The target is pirin from Turicibacter: MIKKIEKKQLGTAYHTWLQSLFHFSHTNYHQPSNTFGVLRVINDDILHAGSGHDLHKHKDVEILTYILEGDLTHTPRQHEIKILHRGDLYYMSAGSGIDHGEFNWGDTSVRMIQIWIKPNEKGLTPNVQYASFNSDHAKNQWHLIASPTQTTPITIYQDAYVWLIELEAFKQTQFDIKKGRQAYLIQLEGSSMINDEEMASRDGMEIYEDRIEIKTHEQSQFILIEMALASDNHQIE

The starting design is a 72-residue minibinder: GEELARAAISVAREILKNPKVKGEKSEKIKERARSILKQIEESSGLKDEEMRQKLRRIGKQLKILLIYLENN

The two are predicted to dock like this:
């Protein structure tokens, strides 16, 4: 089963310094009202120049952030600085607690995807990881960037697999979501047809135990998060 | 207001461009950052709430960069 989630159906928050689209939990980051498997939050954010989030504490959450545009300064601890560019990711398991900040010291907006994943255990030791997605060496192919295995650039605790692809105009690809699994896909950039659904930039798709076929209308980028099928009483009839 | 925010952004970018700078150049950057942070603290009486919040955020973030440079 597949279900398209159009950008206009997403929750929104508009501030002078931040514009957000919420794929889940459109009212509050700390109140999971709508979740998807182990995903608590997916935000598509535009952070304006000279703005950012102050140092703030997270606890018992896994956070993955992917930079699509601009340059983000990440401060995972008071004495650490990392500059992230388009194609860069940071991952943070907050565990027992971590303070971090995110700031746009650049001249242009930063666009980023931020994903919050429920950890499989409370009180884990905090850790931070960085990686880069570069499709130049393998265009039109799915890249596994984060997983619970130690073979990916980012190792996460939860049973979730994060895939990225940059697909050229008028190309095709497939992805199989196996029995017992579900996935959330975002059309990050460009436009495409996915299983007879027209997809525009910032649209999402829920996928349950099904195959998707993607055909691009223009150069496009997608993120797909694949996870265990949620066990709470939902039966598809 | 706006001039102070631009000065803060300018020194932040200088730190980020060369975060391991040492010697006399490093000391001048630190001194400039401390001066800007002091001016931001003294600007708490601005009646433009949006500018006041912007300067507060910039000030907190610049302080992080200054601490990083001081410990480098």
């Amino acid at each position: 089963m597949i279900k398209k989630i159009e950008k206009k159906q997403l929750g929104t928050a508009y501030h002078t310094w931040l514009q957000s689209l919420f794929h889940f939990s459109h009212t509050n980051y700390h109140q999971p009202s709508n979740t998807f498997g182990v995903l608590r939050v997916i935000n598509d954010d535009i952070l304006h120049a000279g703005s950012g989030h102050d140092l703030h504490k997270h606890k018992d959450v896994e956070i993955l952030t992917y930079i699509l545009e601009g340059d983000l300064t990440h401060t995972p601890r008071q004495h650490e600085i990392k500059i992230l560019h388009r194609g860069d990711l940071y991952y943070m398991s907050a565990g027992s607690g971590i303070d971090h900040g995110e700031f746009n010291w650049g001249d242009t907006s930063v666009r980023m995807i931020q994903i919050w994943i429920k950890p499989n255990e409370k009180g884990l030791t905090p850790n931070v990881q960085y990686a880069s997605f570069n499709s130049d060496h393998a265009k039109n192919q799915w890249h596994l960037i984060a997983s619970p295995t130690q073979t990916t650039p980012i190792t996460i605790y939860q049973d979730a697999y994060v895939w990225l692809i940059e697909l050229e105009a008028f190309k095709q690809t497939q992805f199989d979501i196996k029995k017992g699994r579900q996935a959330y896909l975002i059309q990050l950039e460009g436009s495409s047809m996915i299983n007879d659904e027209e997809m525009a930039s910032r649209d999402g798709m829920e996928i349950y135990e099904d195959r998707i076929e993607i055909k691009t209308h223009e150069q496009s980028q997608f993120i797909l998060i694949e996870m265990a099928l949620a066990s709470d009483n939902h039966q598809i009839e | 207001g706006e001039e102070l925010a631009r000065a803060a952004i300018s020194v932040a970018r200088e730190i980020l461009k060369n975060p391991k700078v040492k010697g006399e150049k490093s000391e001048k950057i630190k001194e400039r950052a401390r001066s800007i942070l002091k001016q931001i603290e003294e600007s708490s009486g601005l009646k433009d709430e949006e500018m006041r919040q912007k300067l507060r955020r910039i000030g907190k973030q610049l302080k992080i960069l200054l601490i990083y440079l001081e410990n480098n």

The site spans several strands of the target and their adjoining loops. Target W105, in a loop, contacts I9, A12 and L16 of binder helix 1 and I58, Q61 and L65 of binder helix 3. The target's F103, I81, I83 and L55 extend this nonpolar surface, while its D54 and D107 offer negative charges. All structures and outcomes described here are computed rather than measured, and real binding may differ.

The first mutant carries Q61V, and the predicted outcome for binding is a decline. In helix 3 of the starting design, Q61 hydrogen bonds to the backbone of target H53 and lies against target F103 and W105. Valine cannot make that bond, which may matter in this setting, but the mutant cannot be placed reliably on the target. The starting design remains the running best.

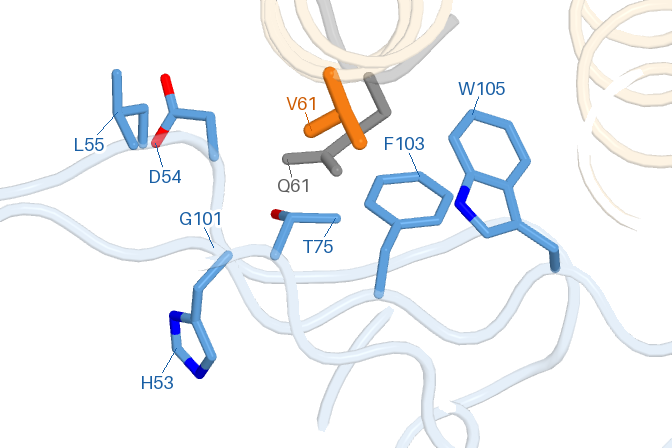
Binder replacement Q61V, with the old side chain in gray, the new one in orange, and target residues including H53, F103 and W105 in blue. Each close-up shows one of several predicted models, with close polar atoms joined by dashes; the description keeps to bonds found in a majority of the models.

The R13W/Y68I mutant is a large predicted regression from the running best. Binder R13, in helix 1, forms a salt bridge with target D107 and hydrogen bonds to the backbone of target W105 and G106. Binder Y68, in helix 3, rests on target H79 and I81. The replacements remove the charge at one position and the aromatic ring at the other. No dependable binding geometry emerges, and either loss could be responsible.

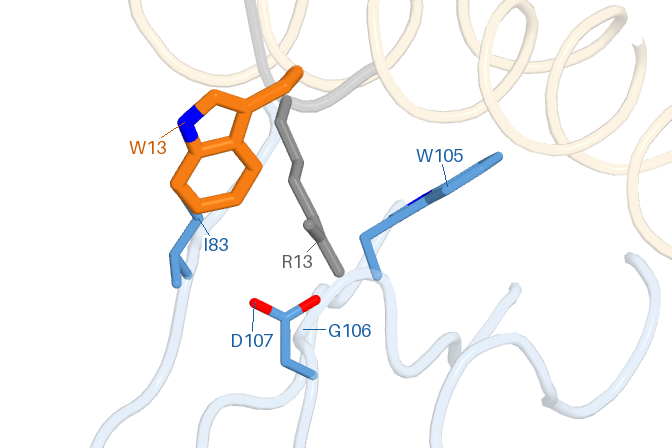
Binder replacement R13W beside target I83, W105, G106 and D107.

Predicted binding with A12L/Y68R worsens sharply. The small A12 of helix 1 sits against target W105, where leucine may be too bulky, and arginine puts a flexible, charged chain where the binder's tyrosine meets target H79 and I81. Both explanations are inferences, since the mutant's position on the target is uncertain.

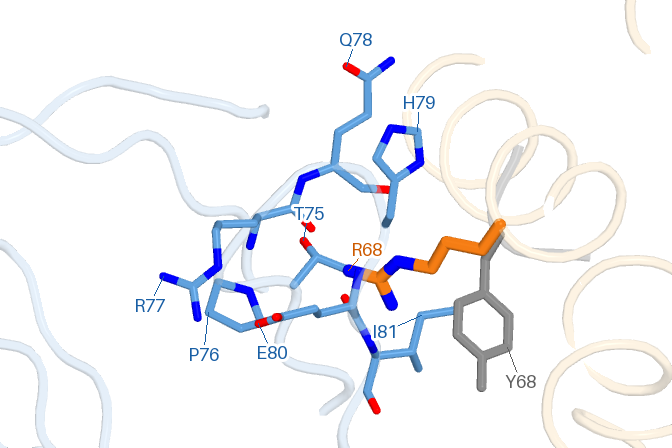
Binder replacement Y68R, laid onto the earlier design's pose, near target H79, E80 and I81.

According to the prediction, the A12L/R13K mutant binds far worse than the running best. Its contacts cannot be assigned with confidence. Lysine keeps the positive charge but lacks the branched guanidinium group with which arginine can engage target D107 and the nearby backbone together. Leucine may again crowd target W105, although A12L has not been tested alone.

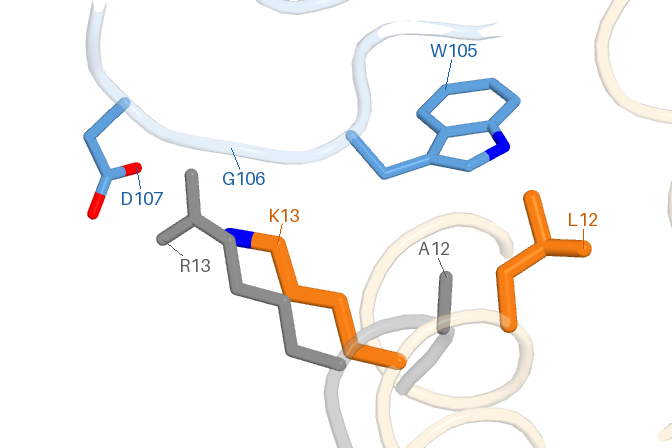
Binder replacements A12L/R13K with target W105, G106 and D107.

When E50D is introduced into the running best, modelled binding is left essentially unchanged. Binder E50, in helix 3, touches target T16 and hydrogen bonds to it, whereas the shorter aspartate only grazes it. This suggests that the bond contributes little here. The replacement is not carried forward.

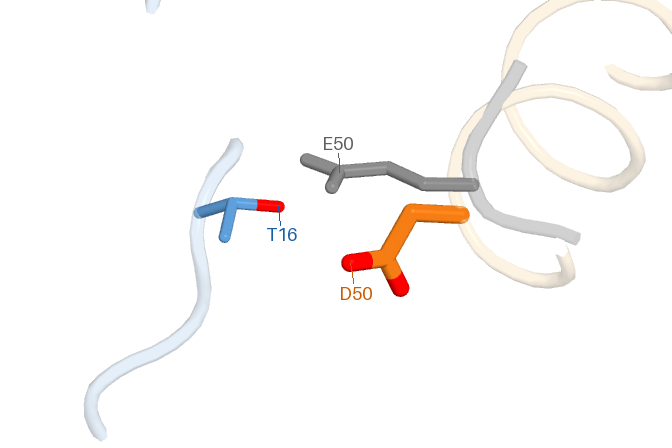
Binder replacement E50D next to target T16.

The next mutant carries R13L/Y68F, and the expected outcome is weaker binding. Leucine cannot reproduce the polar contacts of binder R13 with the target loop from W105 to D107. Phenylalanine keeps the ring that meets target H79 and I81 and drops only the hydroxyl. The first change is chemically the larger, but their effects cannot be separated, and the modelled complex is too uncertain to help.

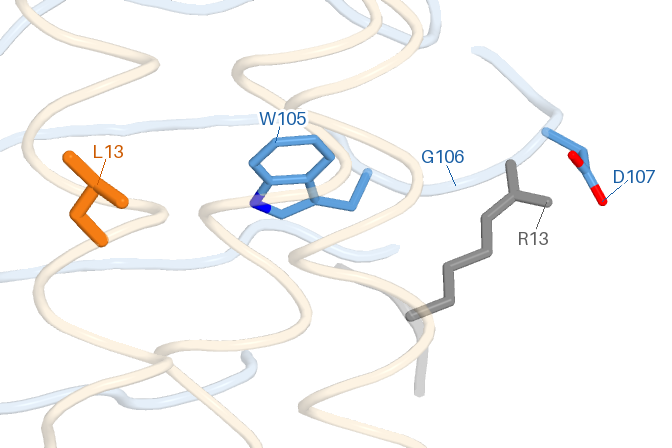
Binder replacement R13L, overlaid on the earlier design's pose, with target W105, G106 and D107.

The R57Y/I64S mutant is a computed step back from the running best. Along binder helix 3, R57 lies against target W17, and I64 covers target L55 and T75. A small, polar serine would probably leave the latter patch poorly filled, and a rigid tyrosine may not fit where arginine does. The mutant has no well-defined placement against which to check either idea.

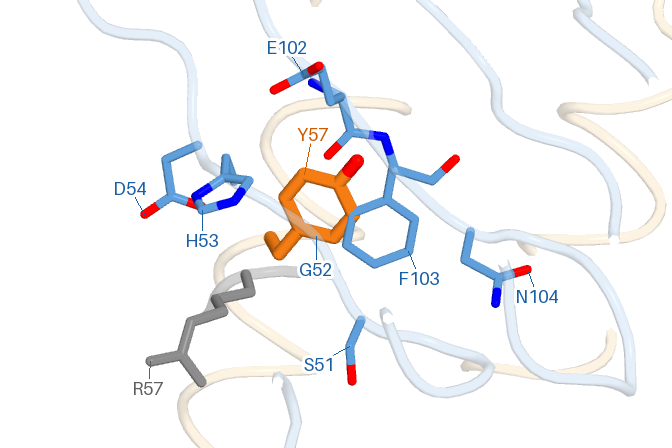
Binder replacement R57Y, laid onto the earlier design's pose, near target H53, D54 and F103.

Modelled binding with Y68H/N72Q worsens. Histidine offers target H79 and I81 a smaller, more polar ring than tyrosine, while N72, at the binder's loop-like end, has no steady target contact to lose. The new contacts are unresolved, and the old ones do not show which replacement causes the decline.

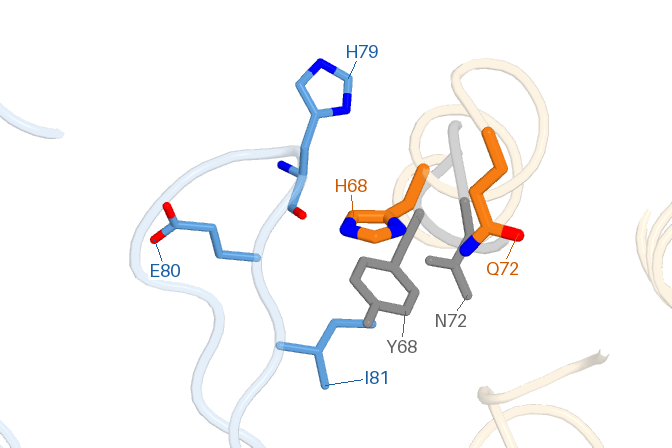
Binder replacements Y68H/N72Q, superimposed on the earlier design's pose, with target H79, E80 and I81.

The prediction has the Q61D/I64M mutant binding far worse than the running best. Aspartate puts a negative charge at a position that faces target F103 and W105, close to the acidic target D54, and burying it there would probably be costly. Methionine stays nonpolar but changes the shape presented to target L55 and T75. Without a trustworthy model of the complex, the share of each is unknown.

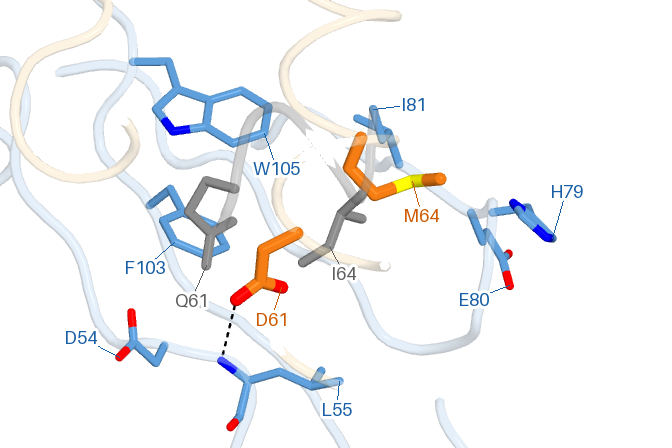
Binder replacements Q61D/I64M among target D54, L55, I81, F103 and W105.

When R13I/K60H is introduced into the running best, predicted binding is weakened. Both original residues form salt bridges, binder R13 with target D107 and binder K60, in helix 3, with target D54. Neither isoleucine nor a mostly neutral histidine is likely to sustain such a pairing, though how this mutant would sit is unclear. The starting design is still the running best.

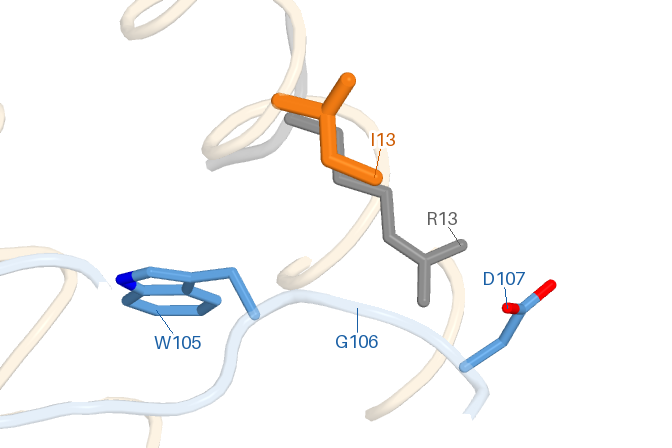
Binder replacement R13I facing target W105, G106 and D107.

The replacements K60S/Y68H are made next, and the predicted outcome for binding is an improvement. Serine gives up the salt bridge and only brushes target D54 and L55. Where tyrosine simply rests on target H79 and I81, histidine hydrogen bonds to the target backbone from R77 to E80 and fits against Q78 through I81. Its compact ring, whose nitrogens can donate or accept hydrogen bonds, plausibly suits this loop. Yet Y68H also appears in the unsuccessful Y68H/N72Q, so any benefit seems to depend on the accompanying replacement. This mutant becomes the running best.

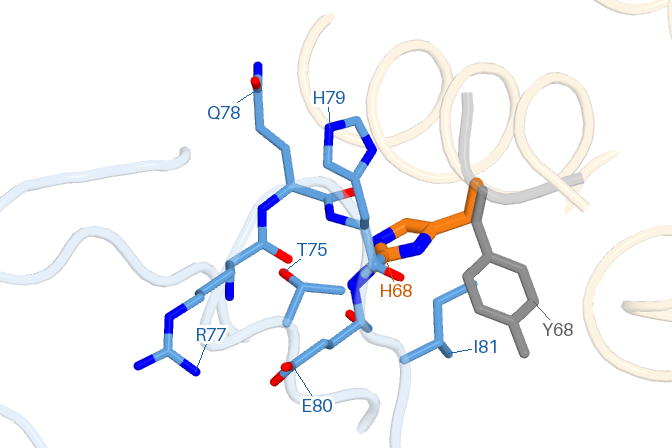
Binder replacement Y68H alongside target R77, Q78, H79, E80 and I81.

Q61V, made in this new background, is a predicted improvement on the running best. Valine loses the bond to the target H53 backbone but keeps contact with target F103 and W105 and adds D54 and T75. Other contacts shift as well. Binder S60 gains a hydrogen bond to the target L55 backbone, binder R56 gains a salt bridge with target D54, and binder R13 settles against target W105. Binder H68 lets go of target Q78 and of its bond to the H79 backbone.

The same replacement is unfavorable in the starting design. A reasonable inference is that S60 and H68 let helix 3 sit in a way that suits a short, nonpolar side chain between them. Q61V is carried forward.

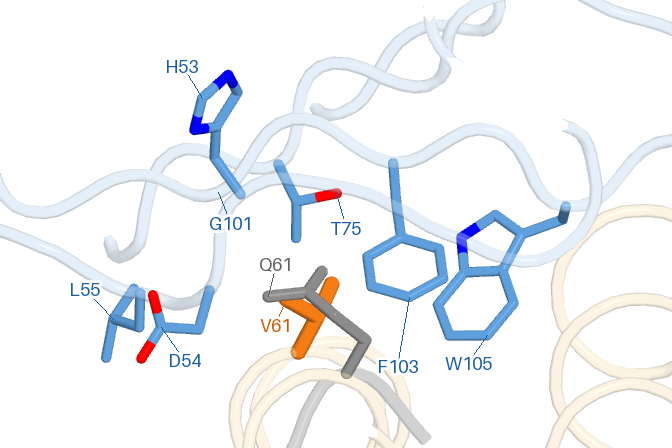
Binder replacement Q61V with target H53, D54, T75, F103 and W105.

Computed binding with E50N/R57A worsens. Asparagine makes no lasting contact where glutamate hydrogen bonds to target T16, and alanine still touches target D54 but no longer reaches W17. The earlier tolerance of E50D hints that the lost tryptophan contact matters more, but E50D preserves a charge that E50N removes, so the question stays open. Neither replacement is kept.

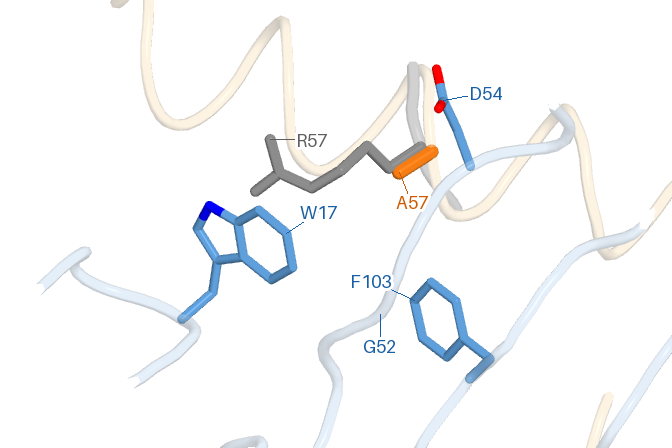
Binder replacement R57A near target W17, G52, D54 and F103.

According to the prediction, the R13M mutant binds far worse than the running best. Methionine still lies against target W105, but the salt bridge to target D107 and the hydrogen bonds to the W105 and G106 backbone are gone. Because this replacement is made alone, it gives the clearest indication that nonpolar contact is not enough at binder position 13. Arginine stays.

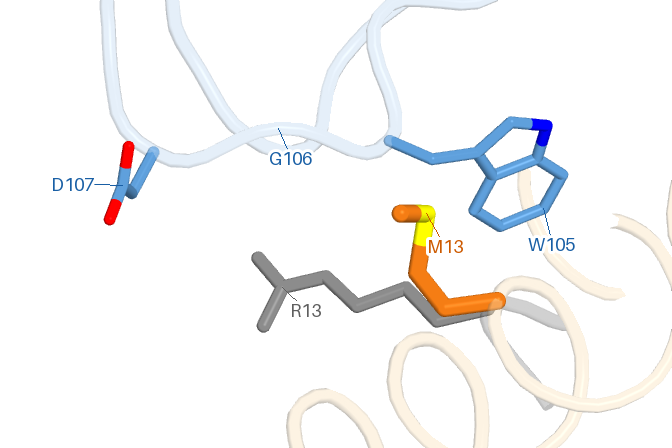
Binder replacement R13M beside target W105, G106 and D107.

When R56Y/I67E is introduced into the running best, predicted binding is improved. Both positions lie in binder helix 3. Tyrosine rests against target D54 in place of arginine's salt bridge, and glutamate pairs with target R77 from a position where isoleucine has no consistent contact. The new charge pair may secure the end of the helix, and the ring may add useful packing, but neither is tested separately. Both are kept.

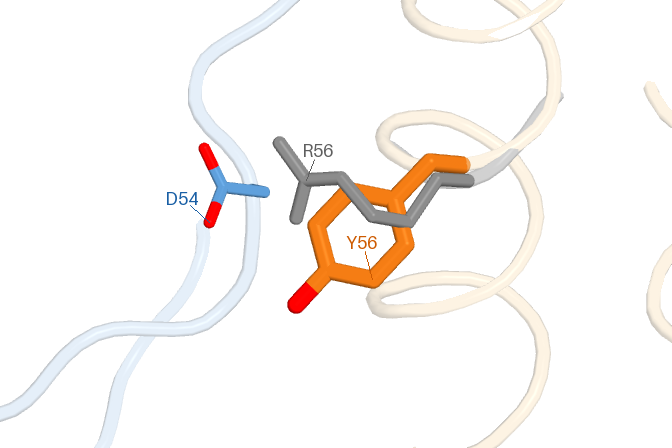
Binder replacement R56Y next to target D54.

The best design overall carries R56Y/K60S/Q61V/I67E/Y68H. Its interface is modelled with confidence, and it is predicted to bind far better than the starting design.

Its sequence is: GEELARAAISVAREILKNPKVKGEKSEKIKERARSILKQIEESSGLKDEEMRQKLYRIGSVLKILLEHLENN

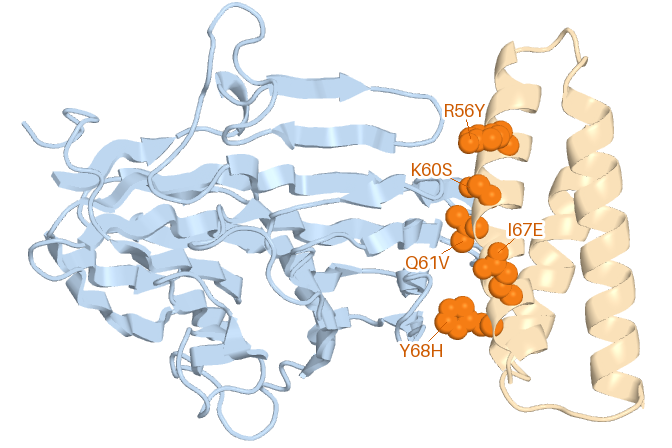
The whole final complex, with the target in pale blue, the binder in pale orange, and the side chains that differ from the start as orange spheres.

The predictions favor a binder that surrounds target W105 and the neighboring strands with nonpolar side chains. I9, A12 and L16 supply these from helix 1, and I58, V61, I64 and L65 from helix 3. Beside this core, the clearest preference is for arginine at binder position 13, where it engages both target D107 and the loop backbone. Along helix 3, the favored combination has a small serine at 60 and a histidine at 68, both bonding to target backbone, with tyrosine at 56 against target D54 and glutamate at 67 opposite target R77. It also retains binder E50 and R57, which reach target T16 and W17.

The predictions argue most directly against replacing binder R13. On the weaker evidence of paired replacements, they also disfavor extra bulk at binder position 12, alanine or tyrosine at 57, a negative charge at 61, serine or methionine at 64, and isoleucine or arginine at 68. Valine at 61 is favored only once S60 and H68 are in place, so these positions are best chosen together.